Sequence changes in a nanobody designed against a 4'-phosphopantetheinyl transferase

The target is a 4'-phosphopantetheinyl transferase from Bacillales: MCKSGLRLFALKIGQQLSQLEWDAFILNLPDEDCIRLMKYKHWKDRQRHLLGNLVVRWTIRRFTDEQQPVQFARNKAGRPYLIGSDSWNGDFNLSHSGDWLVVAFAEKGCVGIDIEKIGELNEEVMAYIMSQAEIKMIHQRPEIDRKCLFYELWTRKESIYKTGLFPNATPKSLDTVQVTNKFQKIYTHSFYVDPEHPVSISWNEGMPPDELTVLDRCLLV

The starting binder is a nanobody, numbered sequentially along its chain: EVQLVESGGGVVQPGGSLRLSCAASGFLFKNNHMSWVRQAPGKGPEWVSYITFDGGTTRYADSVKGRFTISRDNSKNTLYLQMNSLRPEDTALYYCAKPLIPTDPDTFDLSSQGTLVTVSS

Folding the sequences together gives this model.
Amino acid sequence: MCKSGLRLFALKIGQQLSQLEWDAFILNLPDEDCIRLMKYKHWKDRQRHLLGNLVVRWTIRRFTDEQQPVQFARNKAGRPYLIGSDSWNGDFNLSHSGDWLVVAFAEKGCVGIDIEKIGELNEEVMAYIMSQAEIKMIHQRPEIDRKCLFYELWTRKESIYKTGLFPNATPKSLDTVQVTNKFQKIYTHSFYVDPEHPVSISWNEGMPPDELTVLDRCLLV
Amino acid sequence: EVQLVESGGGVVQPGGSLRLSCAASGFLFKNNHMSWVRQAPGKGPEWVSYITFDGGTTRYADSVKGRFTISRDNSKNTLYLQMNSLRPEDTALYYCAKPLIPTDPDTFDLSSQGTLVTVSS
Repeated sequence: MCKSGLRLFALKIGQQLSQLEWDAFILNLPDEDCIRLMKYKHWKDRQRHLLGNLVVRWTIRRFTDEQQPVQFARNKAGRPYLIGSDSWNGDFNLSHSGDWLVVAFAEKGCVGIDIEKIGELNEEVMAYIMSQAEIKMIHQRPEIDRKCLFYELWTRKESIYKTGLFPNATPKSLDTVQVTNKFQKIYTHSFYVDPEHPVSISWNEGMPPDELTVLDRCLLV
Repeated sequence: EVQLVESGGGVVQPGGSLRLSCAASGFLFKNNHMSWVRQAPGKGPEWVSYITFDGGTTRYADSVKGRFTISRDNSKNTLYLQMNSLRPEDTALYYCAKPLIPTDPDTFDLSSQGTLVTVSS
């Protein structure tokens, strides 16, 4: 049996690129991608989108038979997907929070990934996002555990939503306490890239991922 | 293939010690919190201990604090539970788990089959 058809990558966004570094990174980007990047006003947003684009391109070149420069389109929700490929019919998804960027790559089927930096617990946000059962569970835990649990559950809901398999779902309707039982065709695993950043990945085909590759952004040139 | 395989159970007298091991494969062990859970005969599952993915934080149920020590070796994908000063009420099936919720004994992404620990006077 083949190993996991899912691949996971993470990298730090890092310090602002110098002009020399920027020029090197964009050298092989299609003009349309460069035009989109220039629409971001703040350097950090621009750099996140550059590095995300490059990681996806790097992944496709490394792990598919695709010979031509890849092209991206976006669905109604703004989620990117590959167009024009003859050799690959899988999926990819990406997310960022804090200084981290994470990318999931599925050889087939659908995948969603979400990363969140653990922050404050806002009761109004929790009431909007969490089901009644989930709110009860969070409140039953010692206070020290509540923030972590909230963000862990939130990344699971987001990763499920980002698969695209539940286009009309609300955050509350993706009840993570019961999701694995209700969604027998979807799997979700959670993990940490560092103590402050839970990550969740959801997918519908293949074995769970067994490796997380942390990339140095310098490899993307 | 995803696996959690435990070992180290057995029969021991009160006051004795045992060390349980749980070998993991097929998932991101070193990036996941892990737990030990036990189930005594005729009772529901009880959370025993957990350890964060990097080993930086450990927690214990009140019933085992000071007697049990959880640890992990991420280079070997192995979780451990050192059990000292064992009591008859520690008699249970012990299993390791990748919990969905860190201290909840009933919600797991993955769990092992378990190893029996019997403490008899």

All structures of the complex are computer models, and the binding outcomes drawn from them are predicted rather than measured.

Round 1 mutates glycine 26 to aspartate in the binder's first variable loop, CDR1. With this mutation in place, the modeled binder appears to underperform the starting sequence. A flexible residue gives way to a charged one, but neither version has a reliable placement on the target, so no contact explains the loss. The starting design remains the parent sequence.

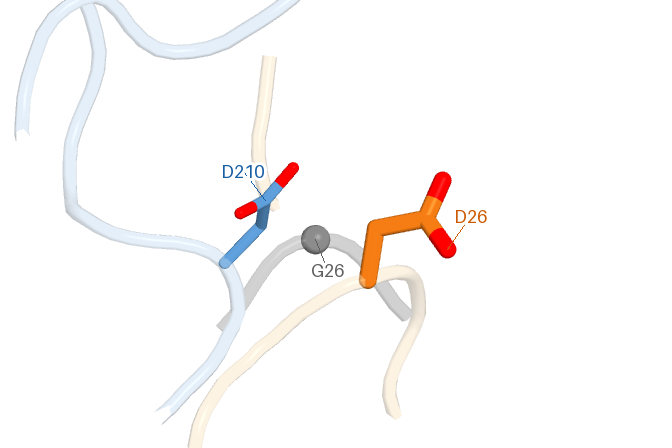
Glycine 26 to aspartate near target Asp210, with the old side chain in gray, the new one in orange and target residues in blue. In every panel, a dashed line is a polar contact in that particular model; the text follows the consensus of the predictions, so the two can differ.

Round 2 mutates glycine 26 to serine. The predicted outcome is a loss of binding. A small, neutral side chain also fails to improve on glycine, and the binding geometry remains uncertain.

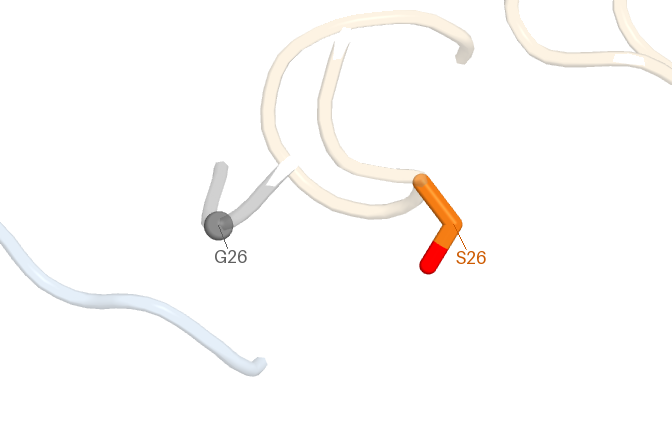
Glycine 26 to serine, with the old binder superimposed on the new pose and no target residue near enough to draw.

Round 3 combines asparagine 31 to valine in CDR1 with phenylalanine 53 to glutamine in CDR2. The pair is predicted to weaken binding. One loop loses a polar amide and the other an aromatic ring, but without a dependable complex neither change can be linked to a contact.

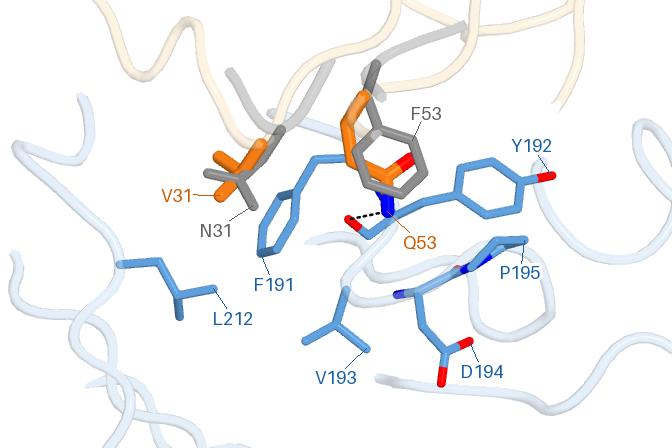
Asparagine 31 to valine and phenylalanine 53 to glutamine, with target Phe191 through Pro195 and Leu212.

Round 4 pairs phenylalanine 53 to tyrosine with leucine 100 to alanine in CDR3. With both in place, the binder is expected to fall short of the parent sequence. Adding a ring hydroxyl while shortening a hydrophobic side chain leaves its position on the target unresolved.

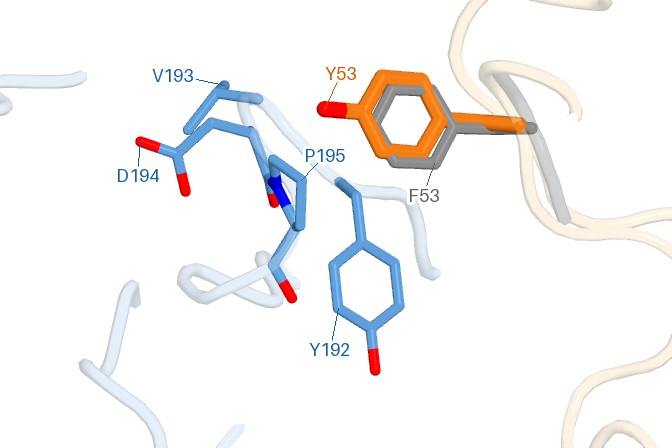
Phenylalanine 53 to tyrosine, with target Tyr192, Val193, Asp194 and Pro195.

Round 5 mutates asparagine 31 to aspartate and leucine 100 to isoleucine. The computed outcome is weaker binding. Both mutations roughly preserve size, one adding charge and the other moving a branch point, and again no trustworthy contacts emerge.

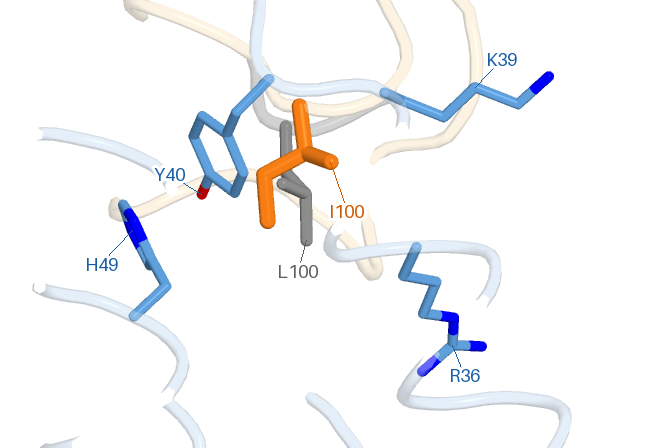
Leucine 100 to isoleucine near target Arg36, Lys39, Tyr40 and His49, with the old binder superimposed on the new pose.

Round 6 mutates isoleucine 101 to tryptophan and aspartate 109 to lysine, both in CDR3. The calculations predict reduced binding. Extra bulk and a reversed charge produce no well-defined complex, and the parent sequence is still the starting design.

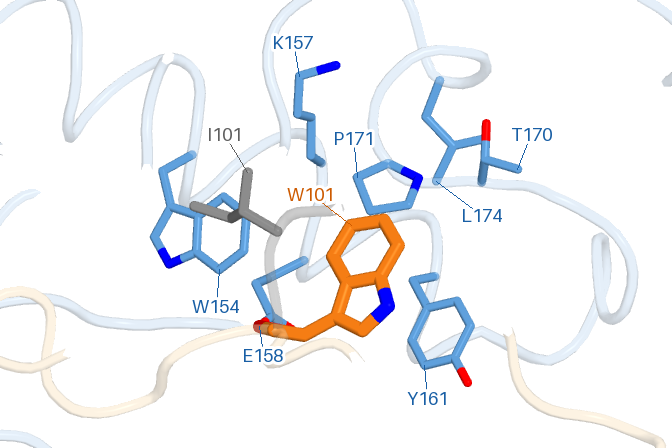
Isoleucine 101 to tryptophan near target Trp154, Lys157, Glu158 and Tyr161, with the old binder superimposed on the new pose.

Round 7 mutates asparagine 32 to glutamine in CDR1. With glutamine in place, the modeled binder appears to outbind the parent sequence by a wide margin. The complex now has a well-defined geometry, in which binder Gln32 hydrogen bonds to the backbone of Ser190 on a target strand. The extra methylene may give the amide the necessary reach, although this bond alone need not explain so large a gain. The variant becomes the parent sequence.

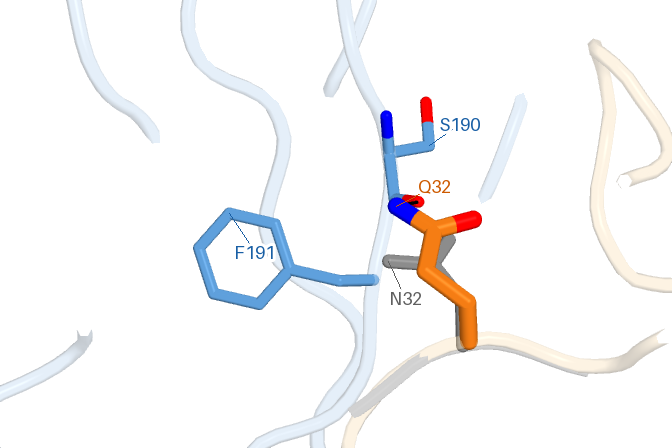
Asparagine 32 to glutamine, with target Ser190 and Phe191.

Round 8 mutates leucine 100 to tyrosine and threonine 103 to valine in CDR3. The predicted outcome is a large loss of binding. In the parent sequence, the backbone of Leu100 hydrogen bonds to target Arg156, while Thr103 rests against target Asp145 and Cys148 and bonds to Glu152 through both backbone and side chain. The variant no longer docks reliably. Valine lacks the hydroxyl that engages Glu152, and tyrosine may crowd the loop, but their effects cannot be separated. Neither is retained.

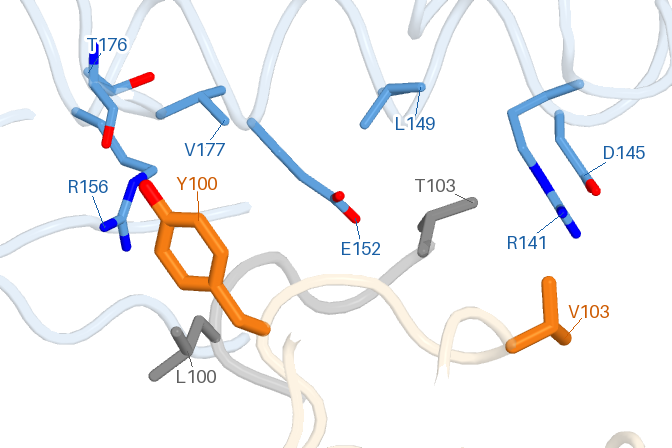
Leucine 100 to tyrosine and threonine 103 to valine, overlaid on the earlier pose, with target residues including Asp145, Glu152 and Arg156.

Round 9 combines aspartate 54 to asparagine in CDR2 with threonine 103 to serine. The pair is predicted to strengthen binding. Binder Ser103 keeps the hydrogen bonds to target Glu152, consistent with a useful role for the hydroxyl, and its packing shifts from Asp145 and Cys148 to Leu149. Binder residue 54 only grazes target Pro195 in either form. Elsewhere, binder Arg59 no longer lies near the similarly charged target Arg141, which may ease repulsion. Either mutation could account for the gain, and both enter the parent sequence.

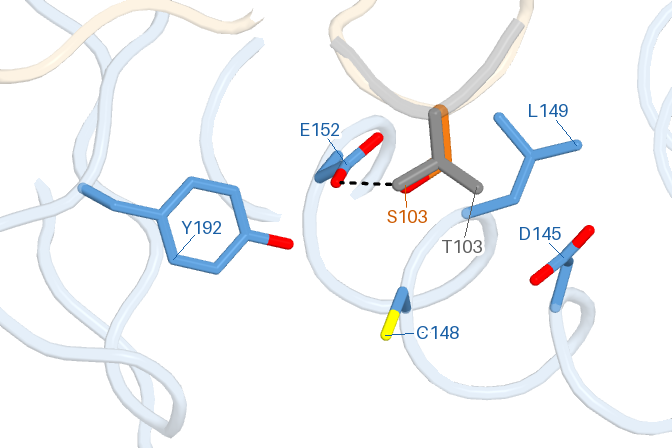
Threonine 103 to serine, with target Asp145, Cys148, Leu149, Glu152 and Tyr192.

Round 10 mutates leucine 28 to tryptophan in CDR1. With tryptophan in place, the binder is expected to fall far below the parent sequence. Binder Leu28 lies against target Phe191, Asp210, Glu211 and Leu212. Tryptophan adds target Leu8 and Pro209 and hydrogen bonds to the backbone of Asp210 and Glu211, but it loses Leu212, and binder Glu1 leaves target Met207. The contacts do not readily explain the size of the loss, though the large ring may seat less well than leucine. Leu28 is kept.

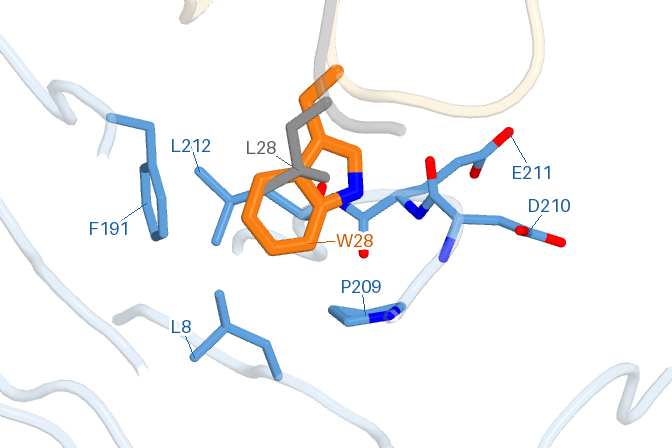
Leucine 28 to tryptophan, with target Leu8, Phe191 and Pro209 through Leu212.

Round 11 mutates leucine 28 to aspartate and, in CDR3, proline 102 to tyrosine. The computed outcome is a steep drop in binding. In the parent sequence, Pro102 nestles against target Glu152, Ser190 and Tyr192, whereas the variant has no dependable placement. Aspartate at 28 plausibly suits neither the target's hydrophobic Phe191 and Leu212 nor its acidic Asp210 and Glu211, and removing proline may loosen CDR3. Their separate contributions are unknown, and both are discarded.

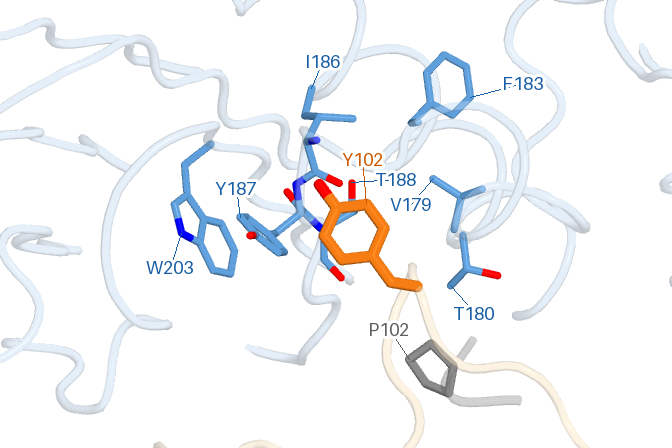
Proline 102 to tyrosine, overlaid on the earlier pose, with target residues including Phe183, Ile186, Tyr187 and Trp203.

Round 12 combines glutamine 32 to serine with aspartate 104 to threonine in CDR3. The calculations predict stronger binding. Binder Thr104 keeps the contact with target Met137 and adds Leu149, a hydrophobic pair that may prefer a neutral, methyl-bearing residue to a carboxylate. Binder Ser32 only brushes target Ser190 and Phe191, so the glutamine hydrogen bond is dispensable in this setting. Binder Val2 now meets target Pro208 as Glu1 leaves target Met207, and the Ser103 backbone bonds to target Arg141, although binder Arg59 again approaches that positive charge. Neither mutation is tested alone, and both join the parent sequence.

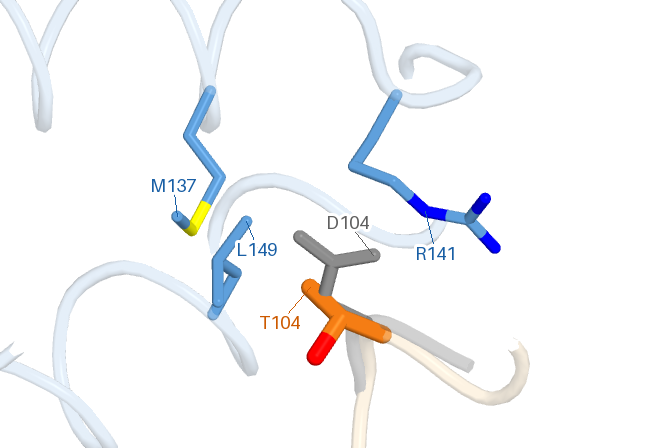
Aspartate 104 to threonine, with target Met137, Arg141 and Leu149.

Round 13 mutates proline 102 to asparagine and proline 105 to tyrosine in CDR3. With these in place, the modeled binder appears weaker than the parent sequence. Binder Asn102 still lies against target Glu152 and Tyr192 and adds hydrogen bonds to Glu152 and the Ser190 backbone. Binder Pro105 lightly touches target Arg141, while Tyr105 finds no lasting partner. Target Arg141 gains a salt bridge with binder Asp106 and parts from Arg59 and Ser103. Binder Glu1 and Lys98 meet target Met207 and His189, respectively, and Val2 leaves target Pro208. These exchanges do not clearly explain the loss, which may reflect the flexibility of a loop deprived of these prolines. Both prolines stay.

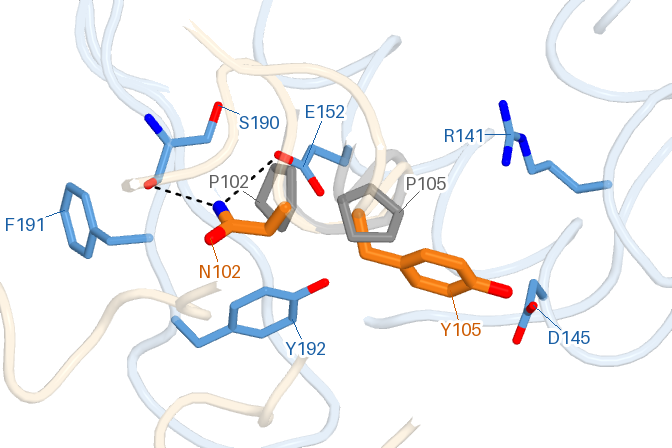
Proline 102 to asparagine and proline 105 to tyrosine, with target residues including Arg141, Glu152, Ser190 and Tyr192.

Round 14 mutates asparagine 31 to tyrosine and isoleucine 101 to leucine. The predicted outcome is a loss of binding. Binder Tyr31 retains contact with target Phe191 and backbone pairing with Tyr192, and adds packing against Tyr192 and Leu212, but it forfeits the side-chain hydrogen bond from asparagine to the Tyr192 backbone. Binder Leu101 keeps target Met137, Leu153 and Arg156 and adds Leu149. The lost bond or the altered branching may outweigh the added packing, and neither mutation is kept.

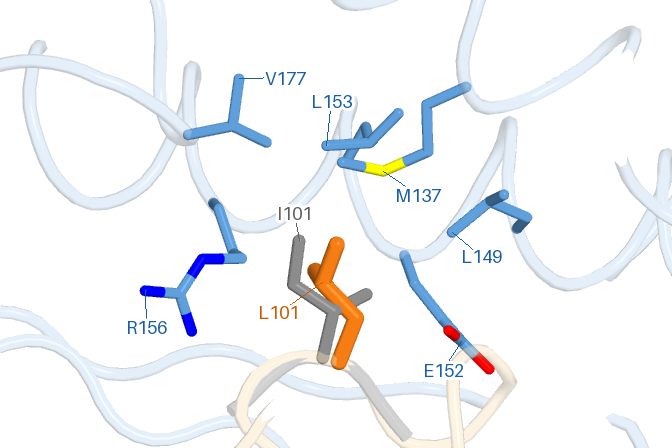
Isoleucine 101 to leucine, with target residues including Met137, Leu149, Leu153 and Arg156.

The best design comes from round 12 and differs from the start at Ser32, Asn54, Ser103 and Thr104. It has a confidently modeled interface and is predicted to bind far better than the starting nanobody: EVQLVESGGGVVQPGGSLRLSCAASGFLFKNSHMSWVRQAPGKGPEWVSYITFNGGTTRYADSVKGRFTISRDNSKNTLYLQMNSLRPEDTALYYCAKPLIPSTPDTFDLSSQGTLVTVSS

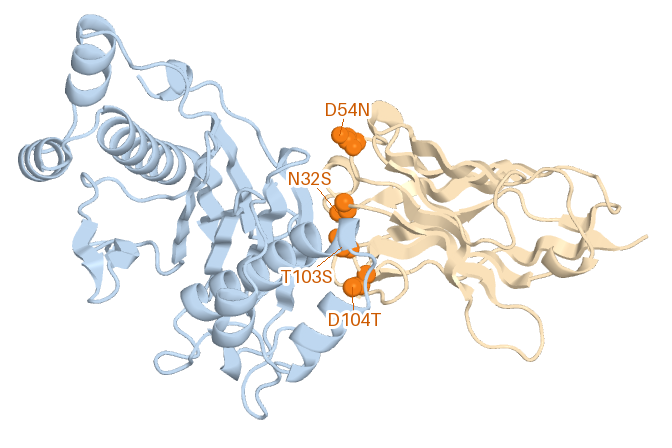
The final complex, with the target in pale blue, the binder in pale orange and side chains that differ from the start as orange spheres.

The predictions favor a binder that engages both the target strand around Phe191 and Tyr192 and the neighboring helical surface. On the strand side, they favor a medium-sized aliphatic residue at binder position 28, an asparagine at 31 that bonds to the target backbone, and aromatic rings at 33 and 53 against target Tyr192. Glutamine in place of asparagine at 32 gives the only gain traceable to a single mutation, although serine also serves when paired with Thr104.

On the helical side, the favored binder offers the Leu100 backbone to target Arg156, hydrophobic Ile101 to target Met137 and Leu153, a rigid proline at 102, a small hydroxyl side chain at 103 for target Glu152, and a neutral residue at 104 beside target Met137 and Leu149. Most of these preferences are inferred from paired mutations or contacts alone. The predictions disfavor tryptophan at 28 and, less certainly, an acid there, removal of the hydroxyl at 103 and replacement of Pro102 and Pro105. Additional contacts do not by themselves bring better predicted binding.